Researcher: The target is C-X-C motif chemokine 10 from Macaca mulatta: IPLSRTVRCTCISISNQPVNPRSLEKLEIIPPSQFCPHVEIIATMKKKGEKRCLNPESKAIKNLLKAVSKERSKRSP

The starting antibody Fv, numbered sequentially along each chain, is: VH: QVQLVQSGAEVKKPGSSVKVSCKASGGFSDFDYIHWVRQAPGQGLEWIGRIIPEFGITNYNQKFKGRATITADKSTSTAYMELSSLRSEDTAVYYCARVKMTSSASLKYWGQGTLVTVSS VL: QIQLTQSPSSLSASVGDRVTITCSASSSVSSIYWYQQKPGKAPKAWIYYASKLESGVPSRFSGSGSGTDYTLTISSLQPEDFATYYCQQQSSTSDTFGGGTKVEIK

In silico complex, binder last:
Amino acid sequence: IPLSRTVRCTCISISNQPVNPRSLEKLEIIPPSQFCPHVEIIATMKKKGEKRCLNPESKAIKNLLKAVSKERSKRSP
Amino acid sequence: QVQLVQSGAEVKKPGSSVKVSCKASGGFSDFDYIHWVRQAPGQGLEWIGRIIPEFGITNYNQKFKGRATITADKSTSTAYMELSSLRSEDTAVYYCARVKMTSSASLKYWGQGTLVTVSS
Amino acid sequence: QIQLTQSPSSLSASVGDRVTITCSASSSVSSIYWYQQKPGKAPKAWIYYASKLESGVPSRFSGSGSGTDYTLTISSLQPEDFATYYCQQQSSTSDTFGGGTKVEIK
Repeated sequence: IPLSRTVRCTCISISNQPVNPRSLEKLEIIPPSQFCPHVEIIATMKKKGEKRCLNPESKAIKNLLKAVSKERSKRSP
Repeated sequence: QVQLVQSGAEVKKPGSSVKVSCKASGGFSDFDYIHWVRQAPGQGLEWIGRIIPEFGITNYNQKFKGRATITADKSTSTAYMELSSLRSEDTAVYYCARVKMTSSASLKYWGQGTLVTVSS
Repeated sequence: QIQLTQSPSSLSASVGDRVTITCSASSSVSSIYWYQQKPGKAPKAWIYYASKLESGVPSRFSGSGSGTDYTLTISSLQPEDFATYYCQQQSSTSDTFGGGTKVEIK
């Protein structure tokens, strides 16, 4: 695993807890870098600002990403 | 062979809008980004924004927030950039560029550019 | 927003010269990419992750740096290296390009 000697991936572990789009404060999609060779997805929850790392390959997470885009469209005006 | 084919050159009046298209051969993958970058005559590259077409997630250069709108149509594998309230300083070549974020995230695939001229 | 300052803005050098251009970030970045652009053409990806050459890039090119200070070096300048070189950073919310360095052959 390319991460064993890098200290720079933000995510140490992946959360398996379900995420409701309405409970999100912020969603970050961090591109690959010289320090972390894979995409990282970090959710900041409205409750207490809790941060969770999400699995980019998960169907549930991909559905979450689609849902977040749709919710923000409804709130645009 | 991955190609990005952009719509043709446009001449616009100040105050109007322009919508540039960018068709990606081979379609979009889950974490492909389409970036929009412009270059005014004799000037450097300026990032406008990006979209992940599969999810509709966008990010914008703050300079263009409120004027730029980036969208994508997955069924036609086409991304769009619309810039409103055009001014003469918006005269530039507008590029789309594609990143496959399962790799290096470098902008490897560029469209041919679309010249937008804004003249009084 | 992270600003990238390239230096010099232009330079003129002879074939065979060693050329170094710099890219300084206003705060630490995790990724620096370099692009080569020739007049009338779209930019080409050149160096990624600060130091790795894209496919087809001649070995006379190299990149280095970390944190805020990055360089692109051409060990022995060739006529085909006439171009403008741009650095770029990417983050979760935005990109930034440097202002470019135009390399001219004497």

Modeller: None of these binders has been made or assayed, so all structures and effects on binding are predictions.

Researcher: The first candidate combines heavy-chain F to M at position 31 with light-chain Y to V at position 33 and Y to T at position 49. What happens?

Modeller: The modelled interface deteriorates. Heavy-chain F31 rests against target I41, P56 and L65, a hydrophobic patch suited to its ring, whereas methionine reaches only L65. Light-chain T49 keeps target P32 and S33 but loses Q34, and light-chain V33 gives up a faint contact with P32. The pose also shifts, and no single change can be blamed.

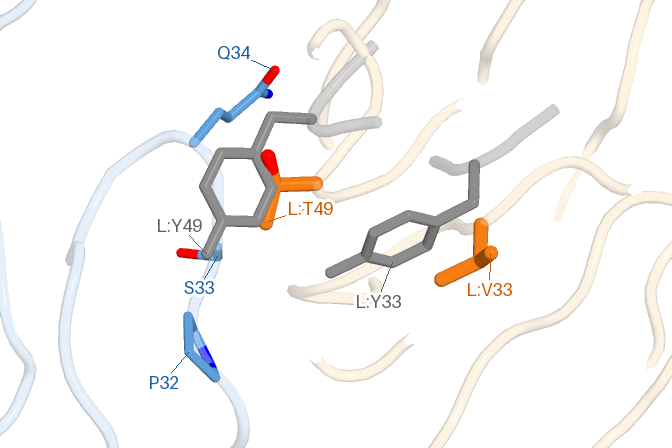
Light-chain Y to T at position 49 and Y to V at position 33, with old side chains gray, new ones orange and target P32, S33 and Q34 blue. In every panel, a dashed line is a polar contact in that particular model; the discussion ignores those that don't recur across predictions.

Researcher: What about heavy-chain S to M at position 104?

Modeller: It is predicted to be neutral. Neither side chain at this CDR-H3 position holds a lasting contact with the target, so the added hydrophobic surface seems to go unused.

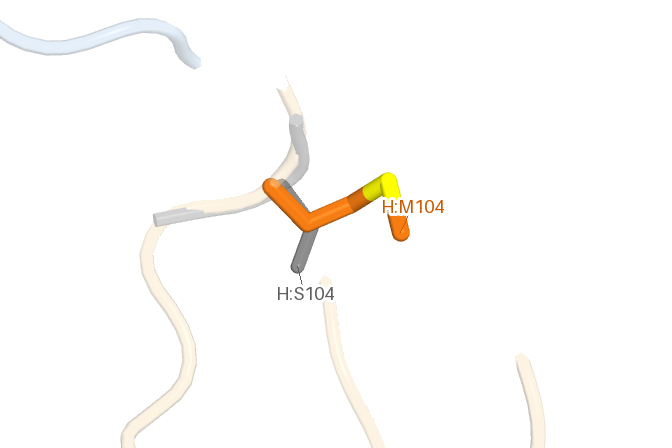
Heavy-chain S to M at position 104, with no target residue close enough to draw.

Researcher: And heavy-chain F to W at position 55?

Modeller: Predicted affinity decreases. Both rings lie against the target helix at K62, L65 and K66, and the backbone still hydrogen bonds to target S69. However, heavy-chain E54 loses its salt bridge to K66 and heavy-chain G56 its hydrogen bond to S69, suggesting that the larger ring displaces its CDR-H2 neighbours.

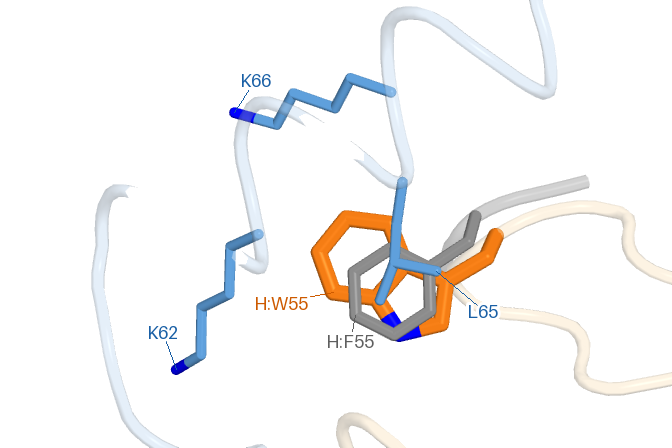
Heavy-chain F to W at position 55, beside target K62, L65 and K66.

Researcher: How does light-chain S to R at position 91 fare?

Modeller: Predicted affinity stays about the same. Like serine, arginine only grazes target P31, and its charge finds no salt-bridge partner.

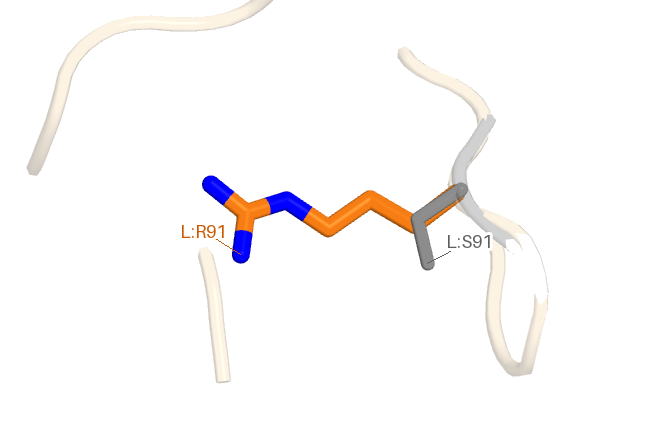
Light-chain S to R at position 91, with no target residue within drawing range.

Researcher: What does heavy-chain M to K at position 101 do?

Modeller: The change is predicted to be neutral. Methionine sits against the nonpolar target residues P31, P32 and V39, while lysine leaves them for a salt bridge with target E57. One kind of interaction may compensate for the other.

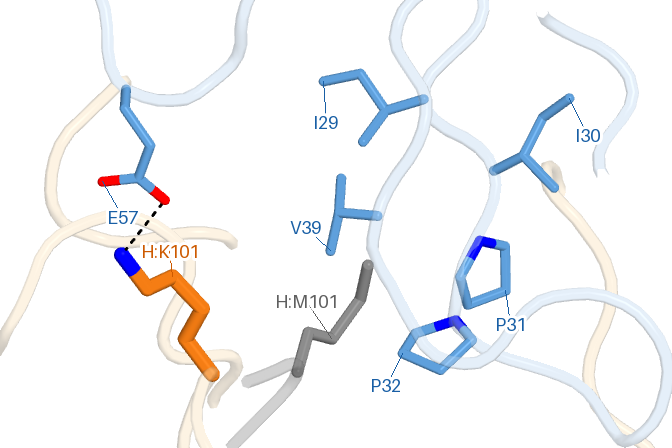
Heavy-chain M to K at position 101, with target P31, P32, V39 and E57.

Researcher: Suppose heavy-chain E to Q at position 54 comes with light-chain S to N at position 30.

Modeller: Predicted binding is essentially unchanged, so the starting sequence remains the working design. Uncharged glutamine cannot keep the salt bridge to target K66. Light-chain S30 has a backbone hydrogen bond to target Q34 and leans on target F35, whereas asparagine only skims that loop. These contacts appear dispensable here.

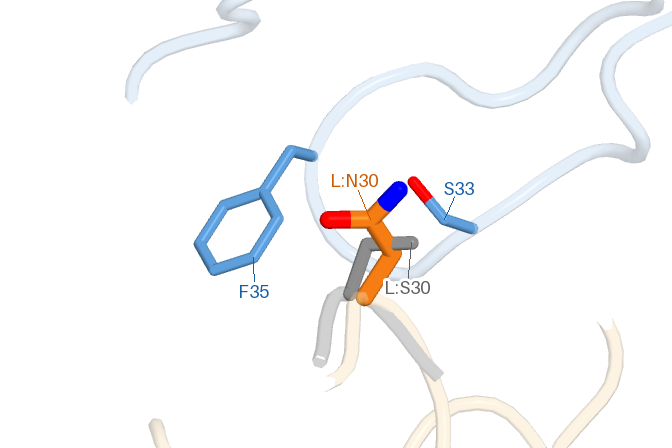
Light-chain S to N at position 30, near target S33 and F35.

Researcher: And light-chain Q to S at position 90?

Modeller: Predicted affinity increases, and this becomes the working design. Both glutamine and the smaller serine make only marginal contact with target P31 from CDR-L3, so the contacts do not explain the gain.

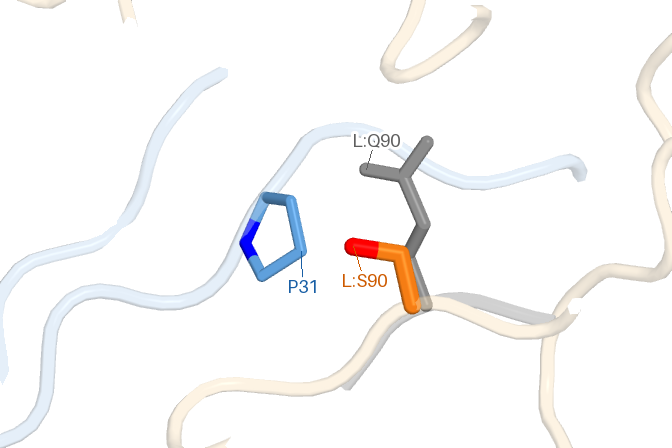
Light-chain Q to S at position 90, near target P31.

Researcher: What comes of heavy-chain F to W at position 55 and I to Y at position 57, plus light-chain S to W at position 91?

Modeller: Together they are predicted to impair binding. Heavy-chain W55 keeps the helix contacts. Heavy-chain Y57 reaches beyond target L65 to I29 and V68 and hydrogen bonds to the backbone of target L27, while light-chain W91 meets target I30. Despite these additions, the salt bridge to target K66 disappears, as with W55 alone, so that tryptophan may be part of the cost.

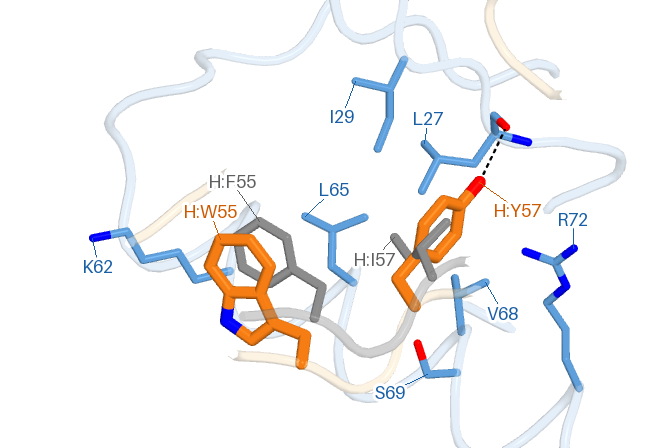
Heavy-chain F to W at position 55 and I to Y at position 57, with target L27, I29, K62, L65 and V68.

Researcher: How about heavy-chain F to E at position 55 and M to W at position 101, with light-chain Y to H at position 49?

Modeller: Predicted affinity decreases sharply. No reliable pose emerges, so the new contacts are unknown. The old residues cover both the target helix and its P31 to Q34 loop. A charge beside hydrophobic target L65 could be costly, but the three effects cannot be separated.

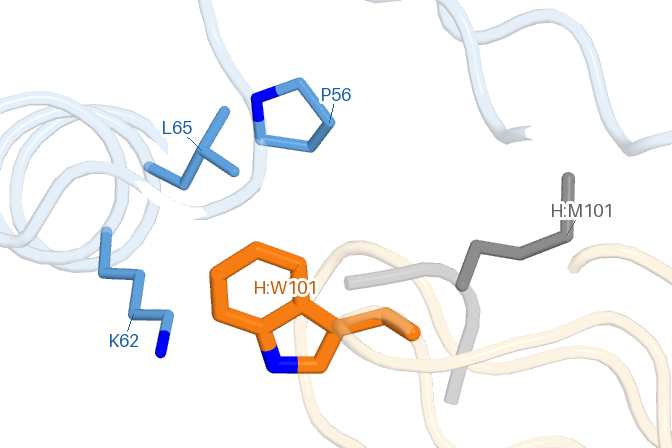
Heavy-chain M to W at position 101, with the old binder laid onto the new pose and target P56, K62 and L65 drawn.

Researcher: Take three heavy-chain changes: E to Q at position 54, I to L at position 57 and S to E at position 106.

Modeller: The modelled interface improves, and all three enter the working design. Where isoleucine meets only target L65, leucine also covers V68 and S69, perhaps because its branching fits the helix better. Heavy-chain Q54 gives up the salt bridge to target K66, heavy-chain E106 has no stable partner, and heavy-chain A105 now settles against target P31. The credit belongs to the set.

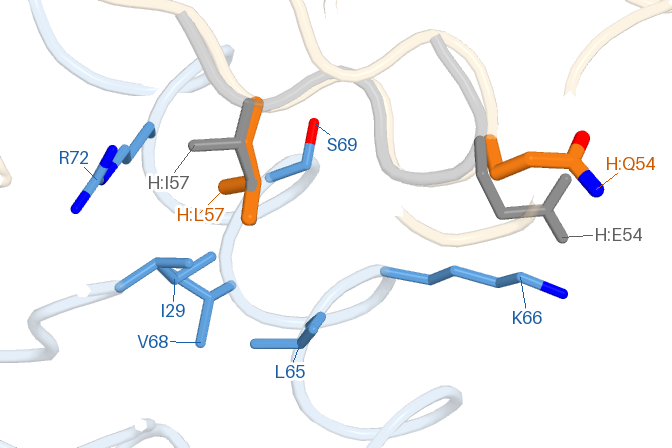
Heavy-chain I to L at position 57 and E to Q at position 54, with target L65, K66, V68 and S69.

Researcher: What follows from light-chain Y to V at position 49?

Modeller: It is predicted to be deleterious. The CDR-L2 tyrosine spans target P32, S33 and Q34, whereas valine reaches only Q34. Light-chain S31 also loses its hydrogen bond to the backbone of target Q34. A short, branched side chain may fit this loop poorly.

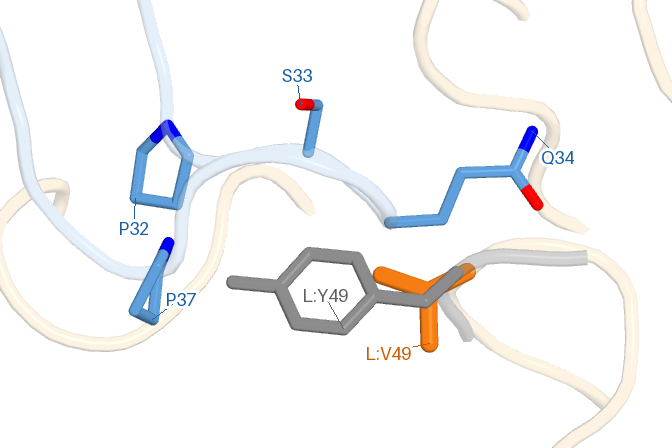
Light-chain Y to V at position 49, with target P32, S33, Q34 and P37.

Researcher: Consider heavy-chain A to I at position 105, with light-chain V to Q at position 29 and Y to N at position 49.

Modeller: The modelled interface deteriorates greatly. Heavy-chain I105 still meets target P31, and light-chain Q29, like valine, hardly reaches target F35. The clearest loss is at light-chain position 49, where small, polar asparagine leaves target P32 and only brushes S33 and Q34. That may contribute, though this candidate does not isolate it.

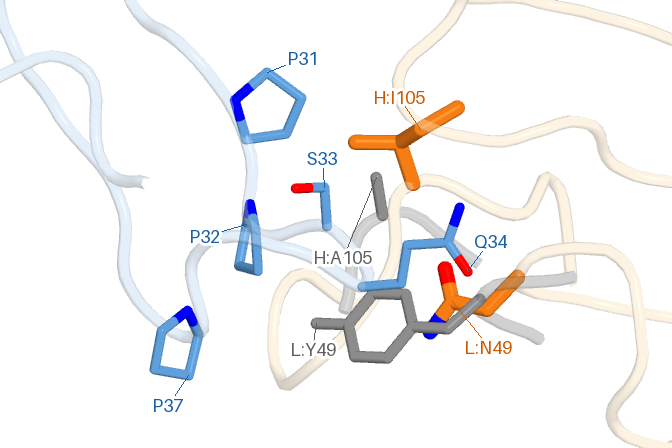
Light-chain Y to N at position 49 and heavy-chain A to I at position 105, with target P31, P32, S33 and Q34.

Researcher: And light-chain Y to L at position 49?

Modeller: This is predicted to be neutral, and tyrosine stays. Leucine retains only target S33, and the hydrogen bond from light-chain S31 goes, just as with valine. The contacts therefore do not explain why leucine is tolerated, though its greater length might help.

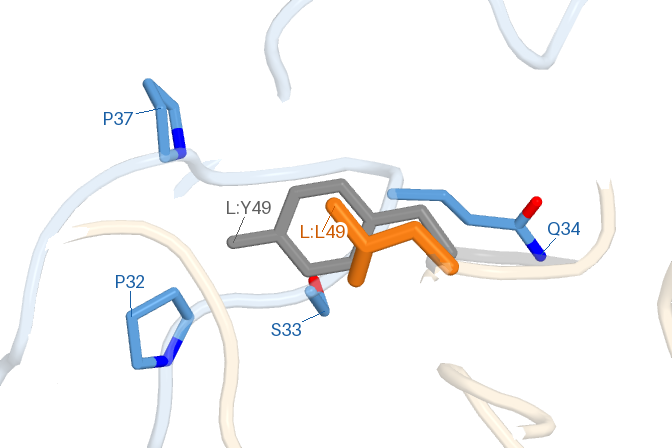
Light-chain Y to L at position 49, with target P32, S33, Q34 and P37.

Researcher: What happens with heavy-chain F to L at position 55, L to F at position 57 and S to H at position 104?

Modeller: The combination is predicted to impair binding. Heavy-chain L55 loses target K62, F57 adds target L27, I29 and R72, and H104 stays at the fringe of target P32. Heavy-chain G56 loses its hydrogen bond to target S69, and heavy-chain A105 leaves target P31. Broader contact at one position apparently fails to offset the losses.

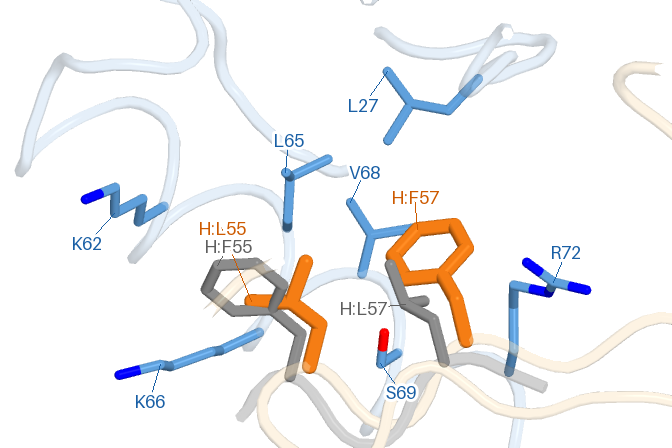
Heavy-chain L to F at position 57 and F to L at position 55, with target L27, K62, L65, V68 and R72.

Researcher: Suppose heavy-chain Q to E at position 54 joins light-chain S to K at position 91 and S to Y at position 92.

Modeller: Predicted affinity decreases. The salt bridge to target K66 returns, but light-chain K91 finds no lasting partner and light-chain Y92 loosens the contact serine makes with target I30. Heavy-chain M101 also loses target P32 and V39, so the bulkier CDR-L3 may disturb nearby packing.

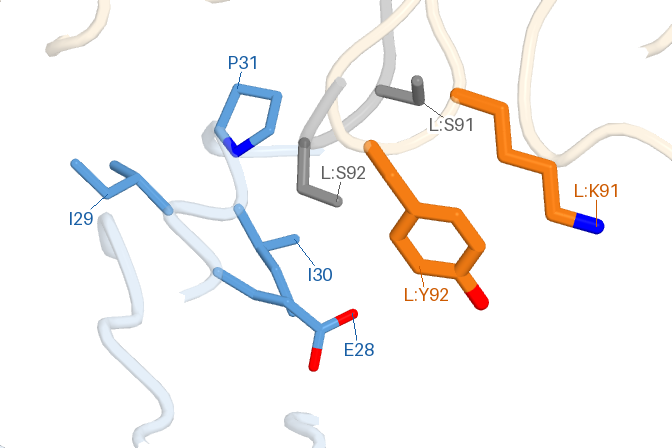
Light-chain S to Y at position 92 and S to K at position 91, with target E28, I29, I30 and P31.

Researcher: What about heavy-chain I to L at position 52 with light-chain S to E at position 94?

Modeller: The pair is predicted to be beneficial and joins the working design. Leucine, like isoleucine, only grazes target I29, and neither light-chain residue engages the target consistently. The contacts leave this gain unexplained.

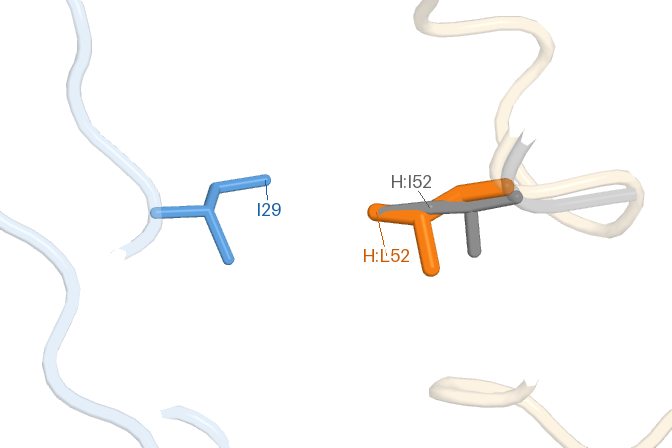
Heavy-chain I to L at position 52, near target I29.

Researcher: How does light-chain S to N at position 30 fare alone?

Modeller: Predicted affinity holds about level. The backbone hydrogen bond to target Q34 gives way to glancing contacts along the loop, again suggesting that this bond is dispensable.

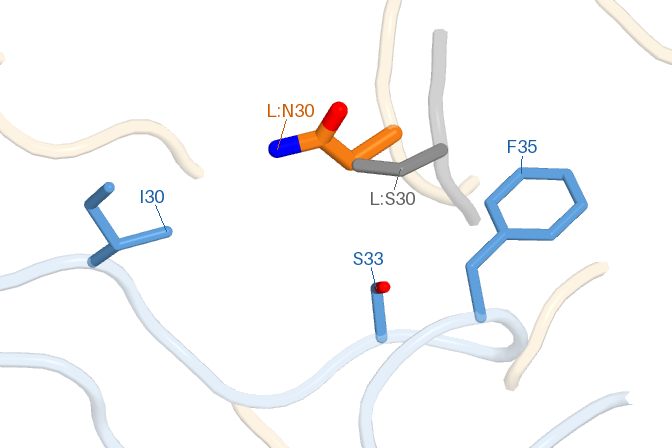
Light-chain S to N at position 30, with target I30, S33 and F35.

Researcher: And heavy-chain G to S at position 56?

Modeller: It is predicted to be neutral, so glycine stays. The hydrogen bond to target S69 comes from the backbone, which serine supplies too, although heavy-chain L57 slips off target V68.

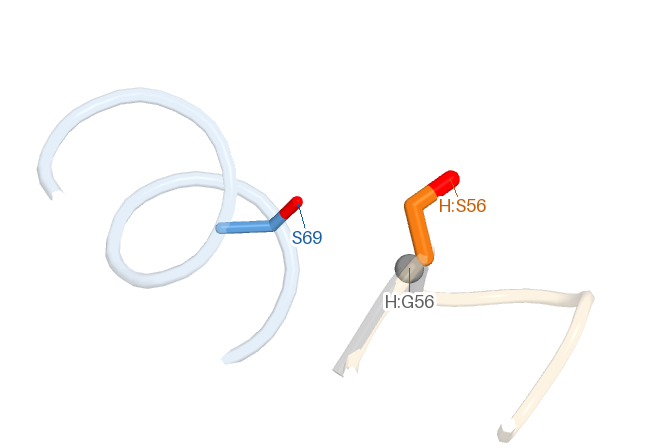
Heavy-chain G to S at position 56, beside target S69.

Researcher: Which design is best overall?

Modeller: It carries heavy-chain L52, Q54, L57 and E106 with light-chain S90 and E94. Its interface is confidently modelled, and its predicted binding is far better than at the start: VH: QVQLVQSGAEVKKPGSSVKVSCKASGGFSDFDYIHWVRQAPGQGLEWIGRILPQFGLTNYNQKFKGRATITADKSTSTAYMELSSLRSEDTAVYYCARVKMTSSAELKYWGQGTLVTVSS VL: QIQLTQSPSSLSASVGDRVTITCSASSSVSSIYWYQQKPGKAPKAWIYYASKLESGVPSRFSGSGSGTDYTLTISSLQPEDFATYYCQQSSSTEDTFGGGTKVEIK

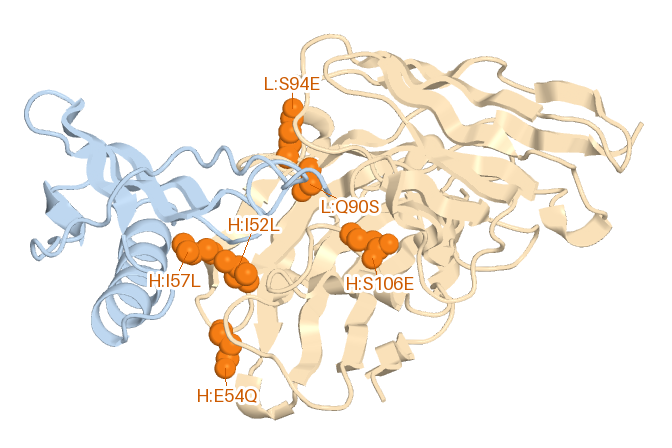
The whole final complex, with the target pale blue, the binder pale orange and side chains that differ from the start as orange spheres.

Researcher: What does this target want from a binder?

Modeller: The predictions favor well-fitted hydrophobic cover around target L65: phenylalanines at heavy-chain positions 31 and 55 and leucine at 57. Alongside them, heavy-chain D30 pairs with target K62, and the CDR-H2 backbone hydrogen bonds to target S69. A salt bridge to target K66 appears optional.

Along the target loop from P31 to Q34, they favor nonpolar heavy-chain M101 and A105, though lysine is tolerated at 101, and tyrosine or leucine at light-chain position 49. Small light-chain serines at 31 and 92 complete the contact.

They disfavor tryptophan at heavy-chain position 55 and valine at light-chain position 49. Other short or polar replacements at light-chain 49, and aromatic rings at heavy-chain 57 or light-chain 91 and 92, also look risky, though they appear only in combinations.